# Fitting an antibody to the charged face of an iron-sulfur protein

Charged side chains are comfortable in water, so a binder that covers them has to offer something in exchange. That is the problem posed by this site on a 2Fe-2S iron-sulfur cluster binding domain-containing protein from Eubacteriales. A glutamate-rich helix lies beside strands that mix acidic, basic and hydrophobic residues.

The target sequence: MNDYRITDGATGEAFLCHSDENLLAAMRRSGKGPIKTGCFGGGCGVCKVRISDGRYHVFKKMSRAHISPEEEEQSIVLACCVKPLSNITLIKA

The starting antibody Fv: VH: EVQLVESGGGLVQPGGSLRLSCAASGFTISKSRMHWVRQAPGKGLEWVASILLVSGRTSYADSVKGRFTISADTSKNTAYLQMNSLRAEDTAVYYCARQIVMDDDGIVDPNRALLYWGQGTLVTVSS VL: DIQMTQSPSSLSASVGDRVTITCRASQSIFRRLAWYQQKPGKAPKLLIYSATRLQSGVPSRFSGSRSGTDFTLTISSLQPEDFATYYCQQFWTGPLTFGQGTKVEIK

The two are predicted to dock like this:
């Protein structure tokens, strides 16, 4: 199991995310990152982040009600649907 | 082996139309953002248009909006650039280029750039 | 739109010289910057992506660096096959934009 360093690109704040853990779960567990509150499970669209650097796996289909094609093109994701494959830098979308 | 082959260039009068093709082999274009980039004689590179195949979302440079249309046909593994209302300043070599967006396993690397390029097709717009 | 200002427009150097080309983005693009090499009559070739990462198969004498919105391509020891035109390109936000190019000529 690998741990990756996730950095909030706006603040420089960093936290660990396990390779089998989604980014939202890591934020909630650490209390760090651009999503300070939000719904568990990703159905409400509040966990939008833009990935500015790093590789990731979209392991769960993201609803078009929350992620438009234009947003997807800009690497905007729902943090609950994404697991890291490298160190990640992200910003609140 | 990944290969991109452009075709459809030629000589055309101002106000005319051309359709460029970019035939891809060695990969399926469905997981890519395909681009057209042009270079006028003796000048630099200018991005023209892109299409994100997973969504069909298109983007255009301001210089070509309303005149050019990028499209793709995944069954033929080919991207297209329809060029209408051509002007002398559209004279250039037109390259197609591939940006990998998501691999077969759903892995995304948003920092990838234009790795694969065709050899280009010349479009000359003159009276 | 994001402007990419590349300098110098041209330079002459001798084999073995250290060559530095710079590119400035008009706003933050994070690490969404690439460097390309283009020889006459050929398509561009990707050298550097993610501002600093060397593309597979590219000689290690090429390197990229970033400081804020300032980006640098360095050739540590210029070889005869390195004279070409070099372009930076941002791909953070559309429309995608290239720098105007830097022609490197061998003295």
């Amino acid at each position: 199991m690998n741990d990756y360093r996730i950095t909030d690109g706006a603040t420089g704040e960093a936290f660990l995310c396990h390779s089998d853990e989604n980014l939202l779960a890591a934020m909630r567990r650490s209390g760090k990152g651009p999503i300070k509150t939000g719904c568990f499970g990703g159905g409400c669209g509040v966990c939008k982040v833009r990935i500015s650097d790093g590789r990731y796996h979209v392991f769960k289909k993201m609803s078009r009600a929350h992620i438009s094609p234009e947003e997807e093109e800009q690497s905007i994701v729902l943090a609950c649907c994404v697991k890291p494959l490298s160190n990640i830098t992200l910003i609140k979308a | 082996e990944v290969q991109l082959v452009e075709s459809g260039g030629g000589l055309v009068q101002p106000g005319g139309s051309l359709r460029l093709s970019c035939a891809a082999s060695g990969f399926t274009i469905s997981k890519s953002r395909m681009h057209w980039v042009r270079q006028a004689p003796g000048k630099g590179l200018e991005w023209v248009a892109s299409i994100l195949l997973v969504s069909g979302r298109t983007s255009y440079a301001d210089s070509v909006k309303g005149r050019f249309t990028i499209s793709a046909d995944t069954s033929k593994n080919t991207a297209y650039l329809q060029m209408n209302s051509l002007r002398a300043e559209d004279t250039a070599v037109y390259y197609c280029a591939r940006q990998i967006v998501m691999d077969d396993d759903g892995i995304v690397d948003p920092n990838r750039a234009l790795l694969y390029w065709g050899q280009g097709t010349l479009v000359t717009v003159s009276s | 739109d994001i402007q990419m200002t590349q300098s110098p427009s041209s330079l002459s150097a001798s084999v073995g010289d250290r060559v530095t080309i710079t590119c400035r983005a008009s706003q933050s693009i994070f690490r969404r910057l690439a460097w390309y090499q283009q020889k006459p009559g050929k398509a561009p070739k990707l050298l550097i992506y993610s501002a600093t990462r060397l593309q597979s198969g590219v000689p290690s004498r090429f390197s990229g660096s970033r400081s804020g919105t300032d980006f640098t391509l360095t050739i540590s020891s210029l070889q005869p096959e390195d004279f070409a035109t070099y372009y930076c390109q941002q791909f953070w936000t559309g429309p995608l934009t290239f720098g105007q190019g830097t022609k490197v000529e061998i003295k």

All structures and binding effects here are computed, and none is measured in the lab. H: and L: mark the antibody's heavy and light chains, and residues without a prefix belong to the target. Numbering runs sequentially along each chain. Each mutant is built from, and compared with, the best design so far, called the template.

## 1. H:Ser55

With tyrosine in place of H:Ser55, predicted binding is essentially unchanged. Serine, in CDR-H2, rests against Pro69 of the target helix. Tyrosine keeps that contact and adds a hydrogen bond to Glu72, which may be worth little more than the bonds to water it replaces. The template keeps serine.

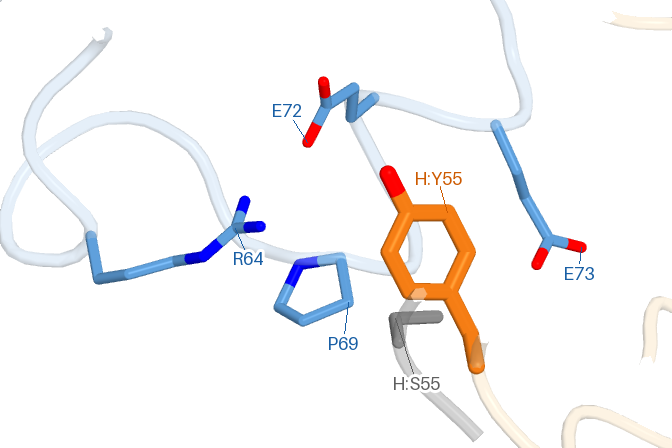
Tyrosine (orange) in place of H:Ser55 (gray), with target residues Arg64, Pro69, Glu72 and Glu73 in blue. Each close-up shows one of several predicted models, with close polar atoms joined by dashes; some don't hold up in repeat predictions, and the text doesn't count them.

## 2. H:Arg57 and L:Trp92

Asparagine in place of H:Arg57, with aspartate in place of L:Trp92, ranks far lower. The arginine, in CDR-H2, lies against Glu70 and Glu73 and forms a salt bridge with Glu70. The tryptophan, in CDR-L3, covers Arg50, Ser52 and Ile91. The mutant cannot be placed reliably on the target, and either the missing charge or the missing ring could be responsible. It is dropped.

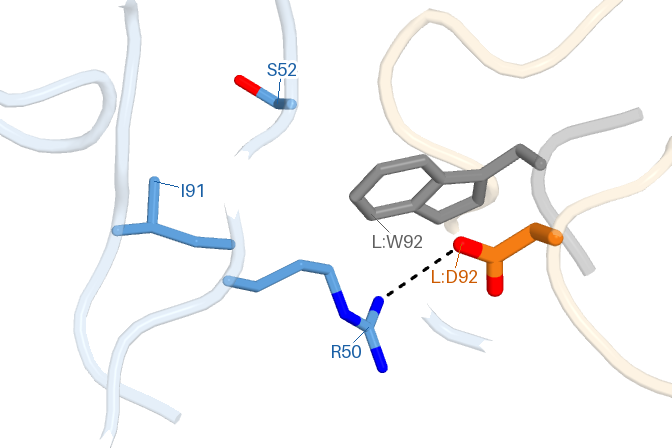
Aspartate in place of L:Trp92, with Arg50, Ser52 and Ile91.

## 3. H:Val108 and L:Phe30

Leucine in place of H:Val108 and glycine in place of L:Phe30 bring a large predicted loss. The valine, in CDR-H3, touches Tyr56 and pairs with it backbone to backbone, while the CDR-L1 phenylalanine sits on Ser52 and Ile91. No dependable binding geometry emerges. Removing a whole ring is the more drastic change, but leucine could also disturb the pairing. Neither is kept.

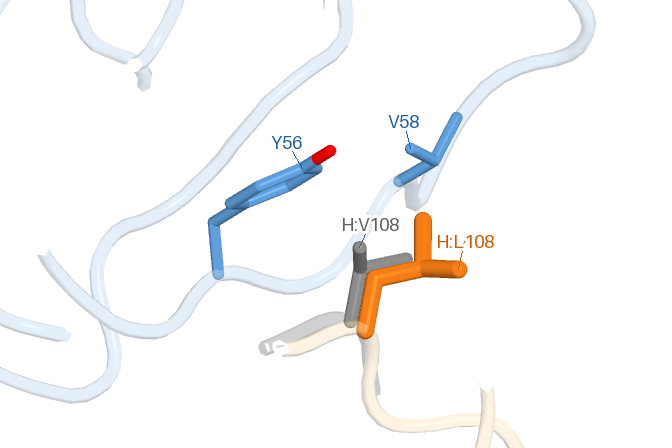
Leucine in place of H:Val108, with Tyr56 and Val58.

## 4. H:Leu52 and H:Arg57

Phenylalanine in place of H:Leu52, together with lysine in place of H:Arg57, is predicted to improve binding. Leucine touches Glu73, whereas the ring lies against Glu72. Lysine preserves arginine's contacts, including the Glu70 salt bridge, and also reaches Pro69. Nearby, H:Ser59 gains a hydrogen bond to Glu73. Together the two seem to fit CDR-H2 more closely to the helix without giving up positive charge, and both enter the template.

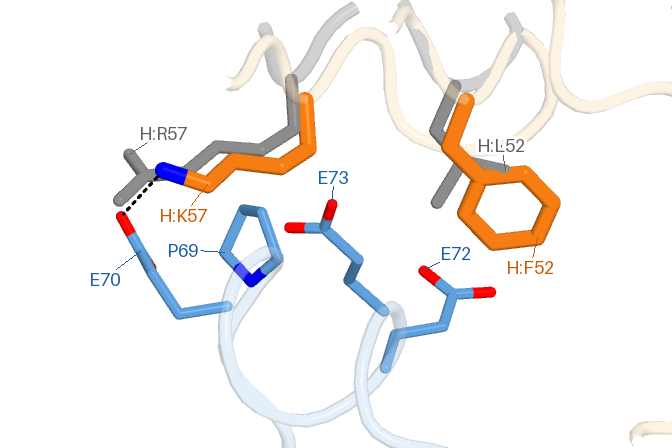
Phenylalanine in place of H:Leu52 and lysine in place of H:Arg57, with Pro69, Glu70, Glu72 and Glu73.

## 5. L:Gly94

Predicted binding is stronger with asparagine in place of L:Gly94. Glycine at this CDR-L3 position makes no lasting contact, but asparagine's amide can donate a hydrogen bond to Glu73. That new bond plausibly explains the gain, which comes even though H:Lys57 loses its salt bridge to Glu70. Asparagine is carried forward.

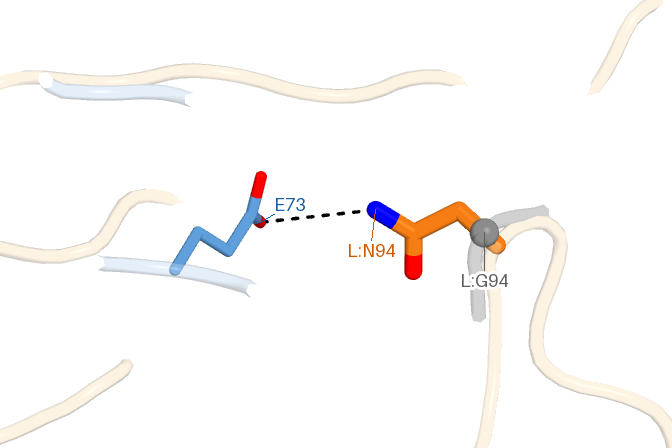
Asparagine in place of L:Gly94, with Glu73.

## 6. H:Ile107 and H:Asp109

The mutant with tyrosine in place of H:Ile107 and glutamine in place of H:Asp109 ranks lower. These CDR-H3 positions touch Leu85 and Arg55, respectively, both before and after, and L:Ser50 even gains a hydrogen bond to Asp53. The contacts therefore don't explain the loss, though removing a negative charge beside Arg55 may contribute. The template stands.

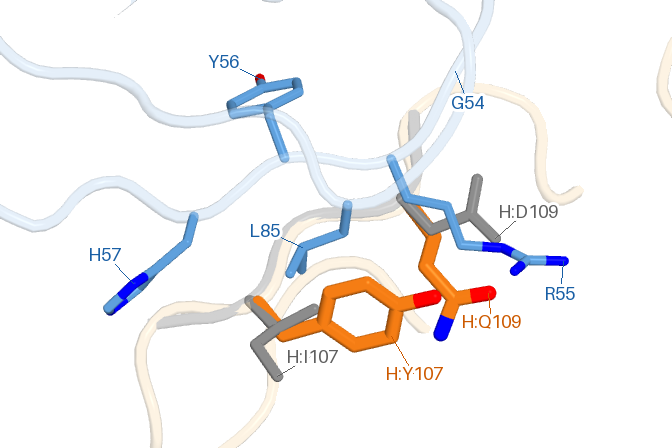
Tyrosine in place of H:Ile107 and glutamine in place of H:Asp109, with Arg55, Tyr56, His57 and Leu85.

## 7. H:Gly106 and H:Arg112

Arginine in place of H:Gly106 and lysine in place of H:Arg112 give a predicted gain. Glycine offers Val58 only a backbone hydrogen bond. Arginine retains it and lays its long side chain against the valine too. Position 112 has no steady target contact in either form, so the added packing is the likelier explanation, although the two changes are not separated. Both join the template.

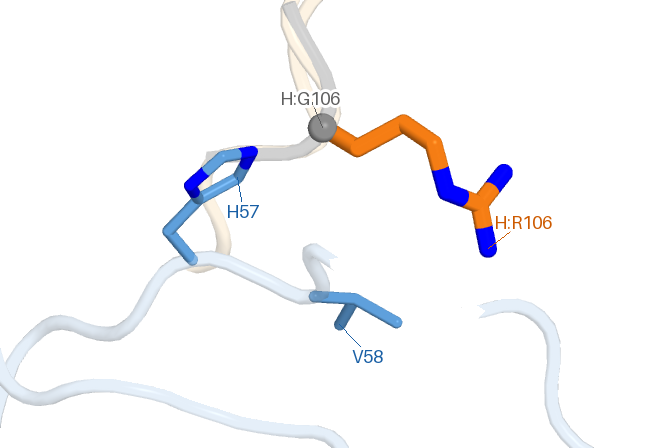
Arginine in place of H:Gly106, with His57 and Val58.

## 8. H:Lys57 and H:Arg106

With arginine in place of H:Lys57 and glycine in place of H:Arg106, predicted binding is much weaker. Lysine bridges to Glu70 again in the current template, and arginine bridges to both Glu70 and Glu73. Glycine keeps the backbone bond to Val58 but gives up the side-chain contact. An extra salt bridge evidently does not rescue the pair, perhaps because covering Val58 matters more. The mutant is set aside.

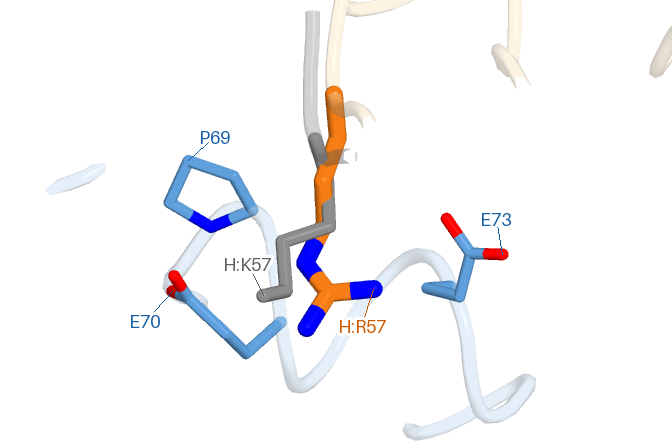
Arginine in place of H:Lys57, with Pro69, Glu70 and Glu73.

## 9. H:Lys57 and L:Asn94

Arginine in place of H:Lys57, now with glycine in place of L:Asn94, is predicted to bind more weakly. Arginine again bridges to both glutamates, but loses touch with Pro69. Glycine forfeits the hydrogen bond to Glu73. The result agrees with asparagine's benefit in mutant 5, while leaving arginine's own effect uncertain. Lysine and asparagine stay.

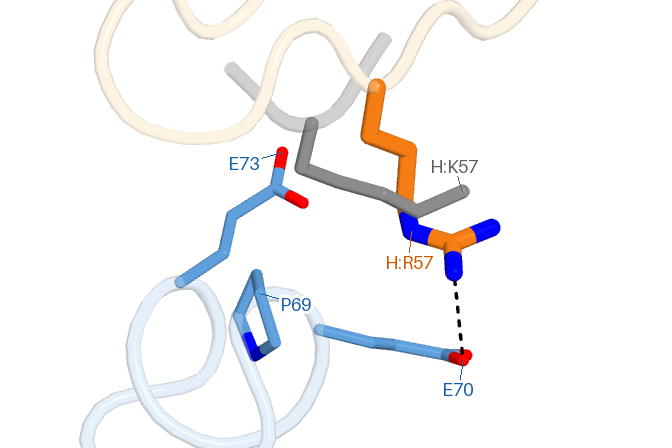
Arginine in place of H:Lys57, with Pro69, Glu70 and Glu73.

## 10. H:Pro110 and L:Trp92

Isoleucine in place of H:Pro110 and arginine in place of L:Trp92 are predicted to impair binding severely. Proline rests on Tyr56, and its ring restricts the CDR-H3 backbone as isoleucine cannot. Arginine puts a positive charge where tryptophan meets Arg50 and the hydrophobic Ile91. Either could be disruptive, but the modelled complex is too uncertain to show new contacts. Both are discarded.

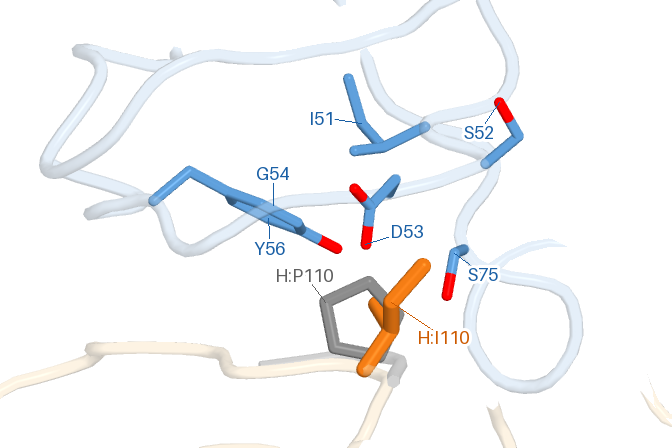
Isoleucine in place of H:Pro110, with Ser52, Asp53, Gly54 and Tyr56.

## 11. H:Arg33 and H:Asp109

Glutamine in place of H:Arg33, paired with valine in place of H:Asp109, ranks far lower. The CDR-H1 arginine forms a salt bridge with Glu73 and bonds to its backbone, whereas glutamine offers only a neutral hydrogen bond. Valine still touches Arg55 but lacks aspartate's complementary charge. H:Lys57 also loses contact with Glu73, and H:Asn111 its bond to the Gly54 backbone. Weaker charge matching at both sites is a reasonable reading, and the template is unchanged.

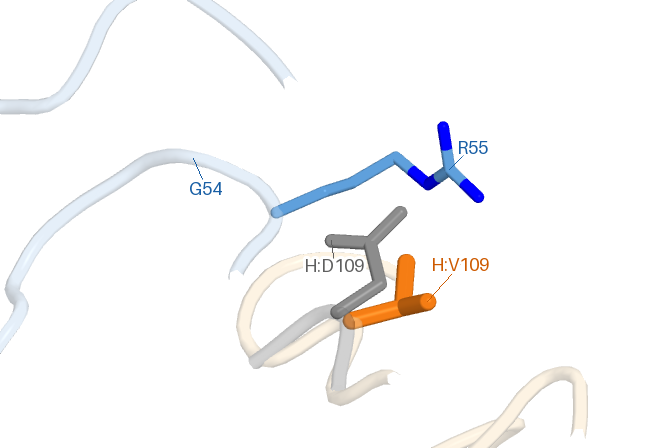
Valine in place of H:Asp109, with Gly54 and Arg55.

## 12. H:Arg106 and L:Trp92

A large predicted loss follows from glycine in place of H:Arg106 and arginine in place of L:Trp92. The pair removes the side chain lying against Val58 and the ring covering Arg50, Ser52 and Ile91, and the antibody finds no convincing position. Each substitution has already appeared in a much poorer mutant, but never alone, so the blame cannot be divided. Neither is adopted.

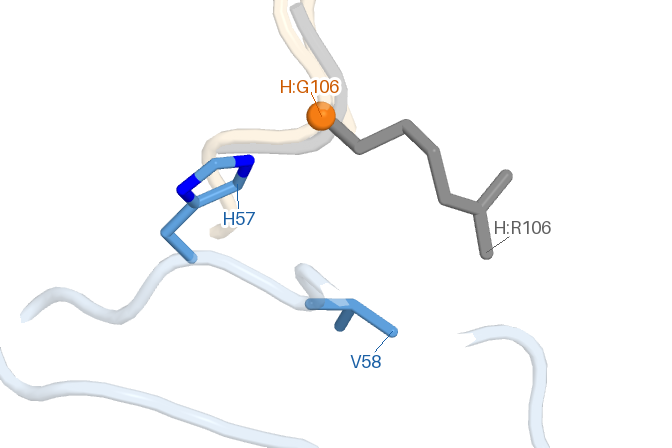
Glycine in place of H:Arg106, with His57 and Val58.

## 13. H:Val54 and L:Arg31

With proline in place of H:Val54 and lysine in place of L:Arg31, the antibody is predicted to bind more tightly. Valine only grazes Glu72, and proline only grazes Glu72 and Arg64. In CDR-L1, lysine gives up arginine's salt bridge to Asp53 and scarcely reaches it. H:Arg33 trades its bond to the Glu73 backbone for packing against that residue. These contacts offer no clear reason for the gain, though proline might stiffen CDR-H2. Both substitutions pass into the template.

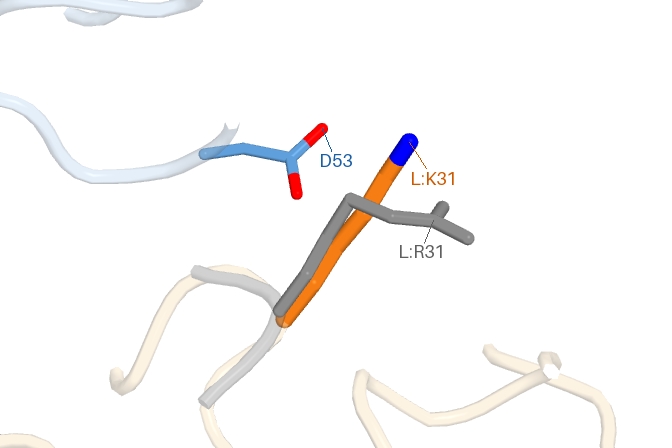
Lysine in place of L:Arg31, with Asp53.

## 14. L:Arg32

Aspartate in place of L:Arg32 makes predicted binding far weaker, and leaves the antibody's placement unresolved. This CDR-L1 arginine sits close to the like-charged Arg50, so reversing its charge might look attractive. However, it also donates hydrogen bonds to the backbone of Ile51 and Ser52. Aspartate's short carboxylate cannot do that, and those bonds probably outweigh any repulsion. Arginine stays.

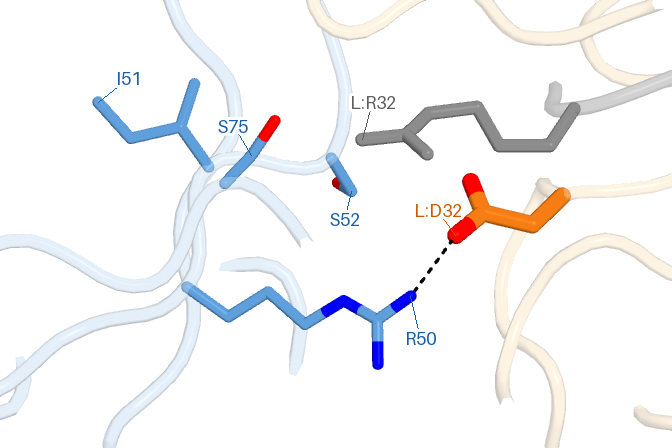
Aspartate in place of L:Arg32, with Arg50, Ile51, Ser52 and Ser75.

## 15. H:Arg33 and L:Trp92

Histidine in place of H:Arg33, combined with phenylalanine in place of L:Trp92, ranks far lower. Histidine touches Glu73 and hydrogen bonds to it, but the salt bridge disappears. Phenylalanine keeps tryptophan's contact and backbone bond with Arg50, yet the smaller ring no longer reaches Ser52 or Ile91. Both seem to be only partial stand-ins, and neither is retained.

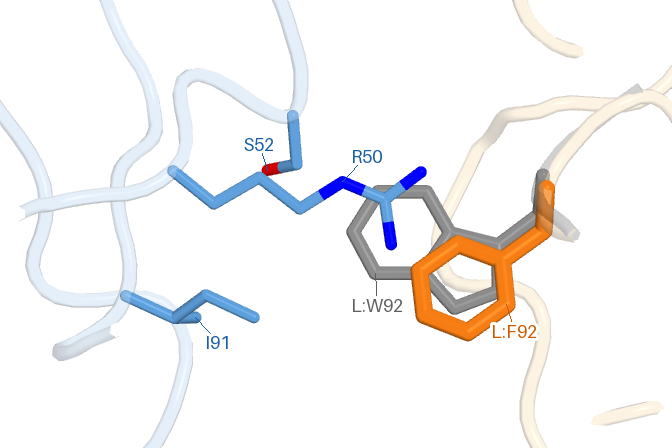
Phenylalanine in place of L:Trp92, with Arg50, Ser52 and Ile91.

## What this target wants from a binder

Mutant 13 is the best overall. It ranks far higher than the starting antibody, and its interface is predicted with confidence. It carries H:Phe52, H:Pro54, H:Lys57, H:Arg106, H:Lys112, L:Lys31 and L:Asn94.

The final sequence: VH: EVQLVESGGGLVQPGGSLRLSCAASGFTISKSRMHWVRQAPGKGLEWVASIFLPSGKTSYADSVKGRFTISADTSKNTAYLQMNSLRAEDTAVYYCARQIVMDDDRIVDPNKALLYWGQGTLVTVSS VL: DIQMTQSPSSLSASVGDRVTITCRASQSIFKRLAWYQQKPGKAPKLLIYSATRLQSGVPSRFSGSRSGTDFTLTISSLQPEDFATYYCQQFWTNPLTFGQGTKVEIK

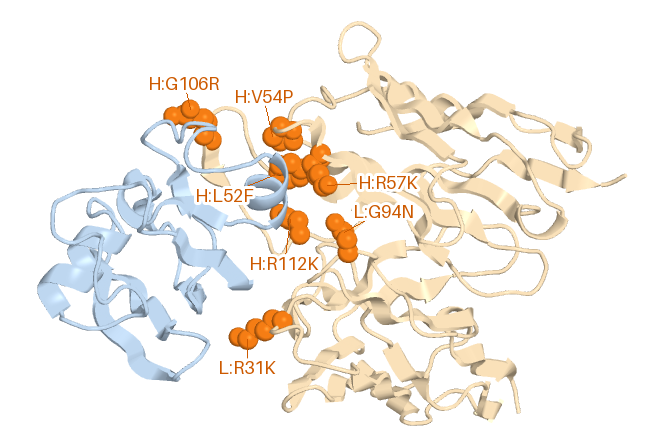
The final complex, with the target in pale blue, the antibody in pale orange and the side chains that differ from the start as orange spheres.

At the acidic helix, the predictions favor positive charge and hydrogen-bond donors around Glu73: arginine at H:33 for a salt bridge, and asparagine at L:94, the only gain traced to a single substitution. Phenylalanine at H:52 and lysine at H:57 do well as a pair, lying along the helix.

Along the strand from Arg55 to Val58, they favor a CDR-H3 that pairs backbone to backbone through H:Arg106 and H:Val108. Close side-chain contact accompanies this, with H:Ile107 against Leu85, H:Pro110 against Tyr56 and H:Asp109 beside Arg55. Over Ser52 and Ile91 they favor the aromatic rings of L:Phe30 and L:Trp92, with L:Arg32 bonding to the neighboring backbone.

The clearest change to avoid is aspartate at L:32. Every mutant that replaces L:Trp92 or H:Arg33, or returns H:106 to glycine, also ranks far lower, though always with a second substitution present. Adding salt bridges is no dependable guide on this charged surface, where the predictions favor keeping backbone bonds and close packing intact.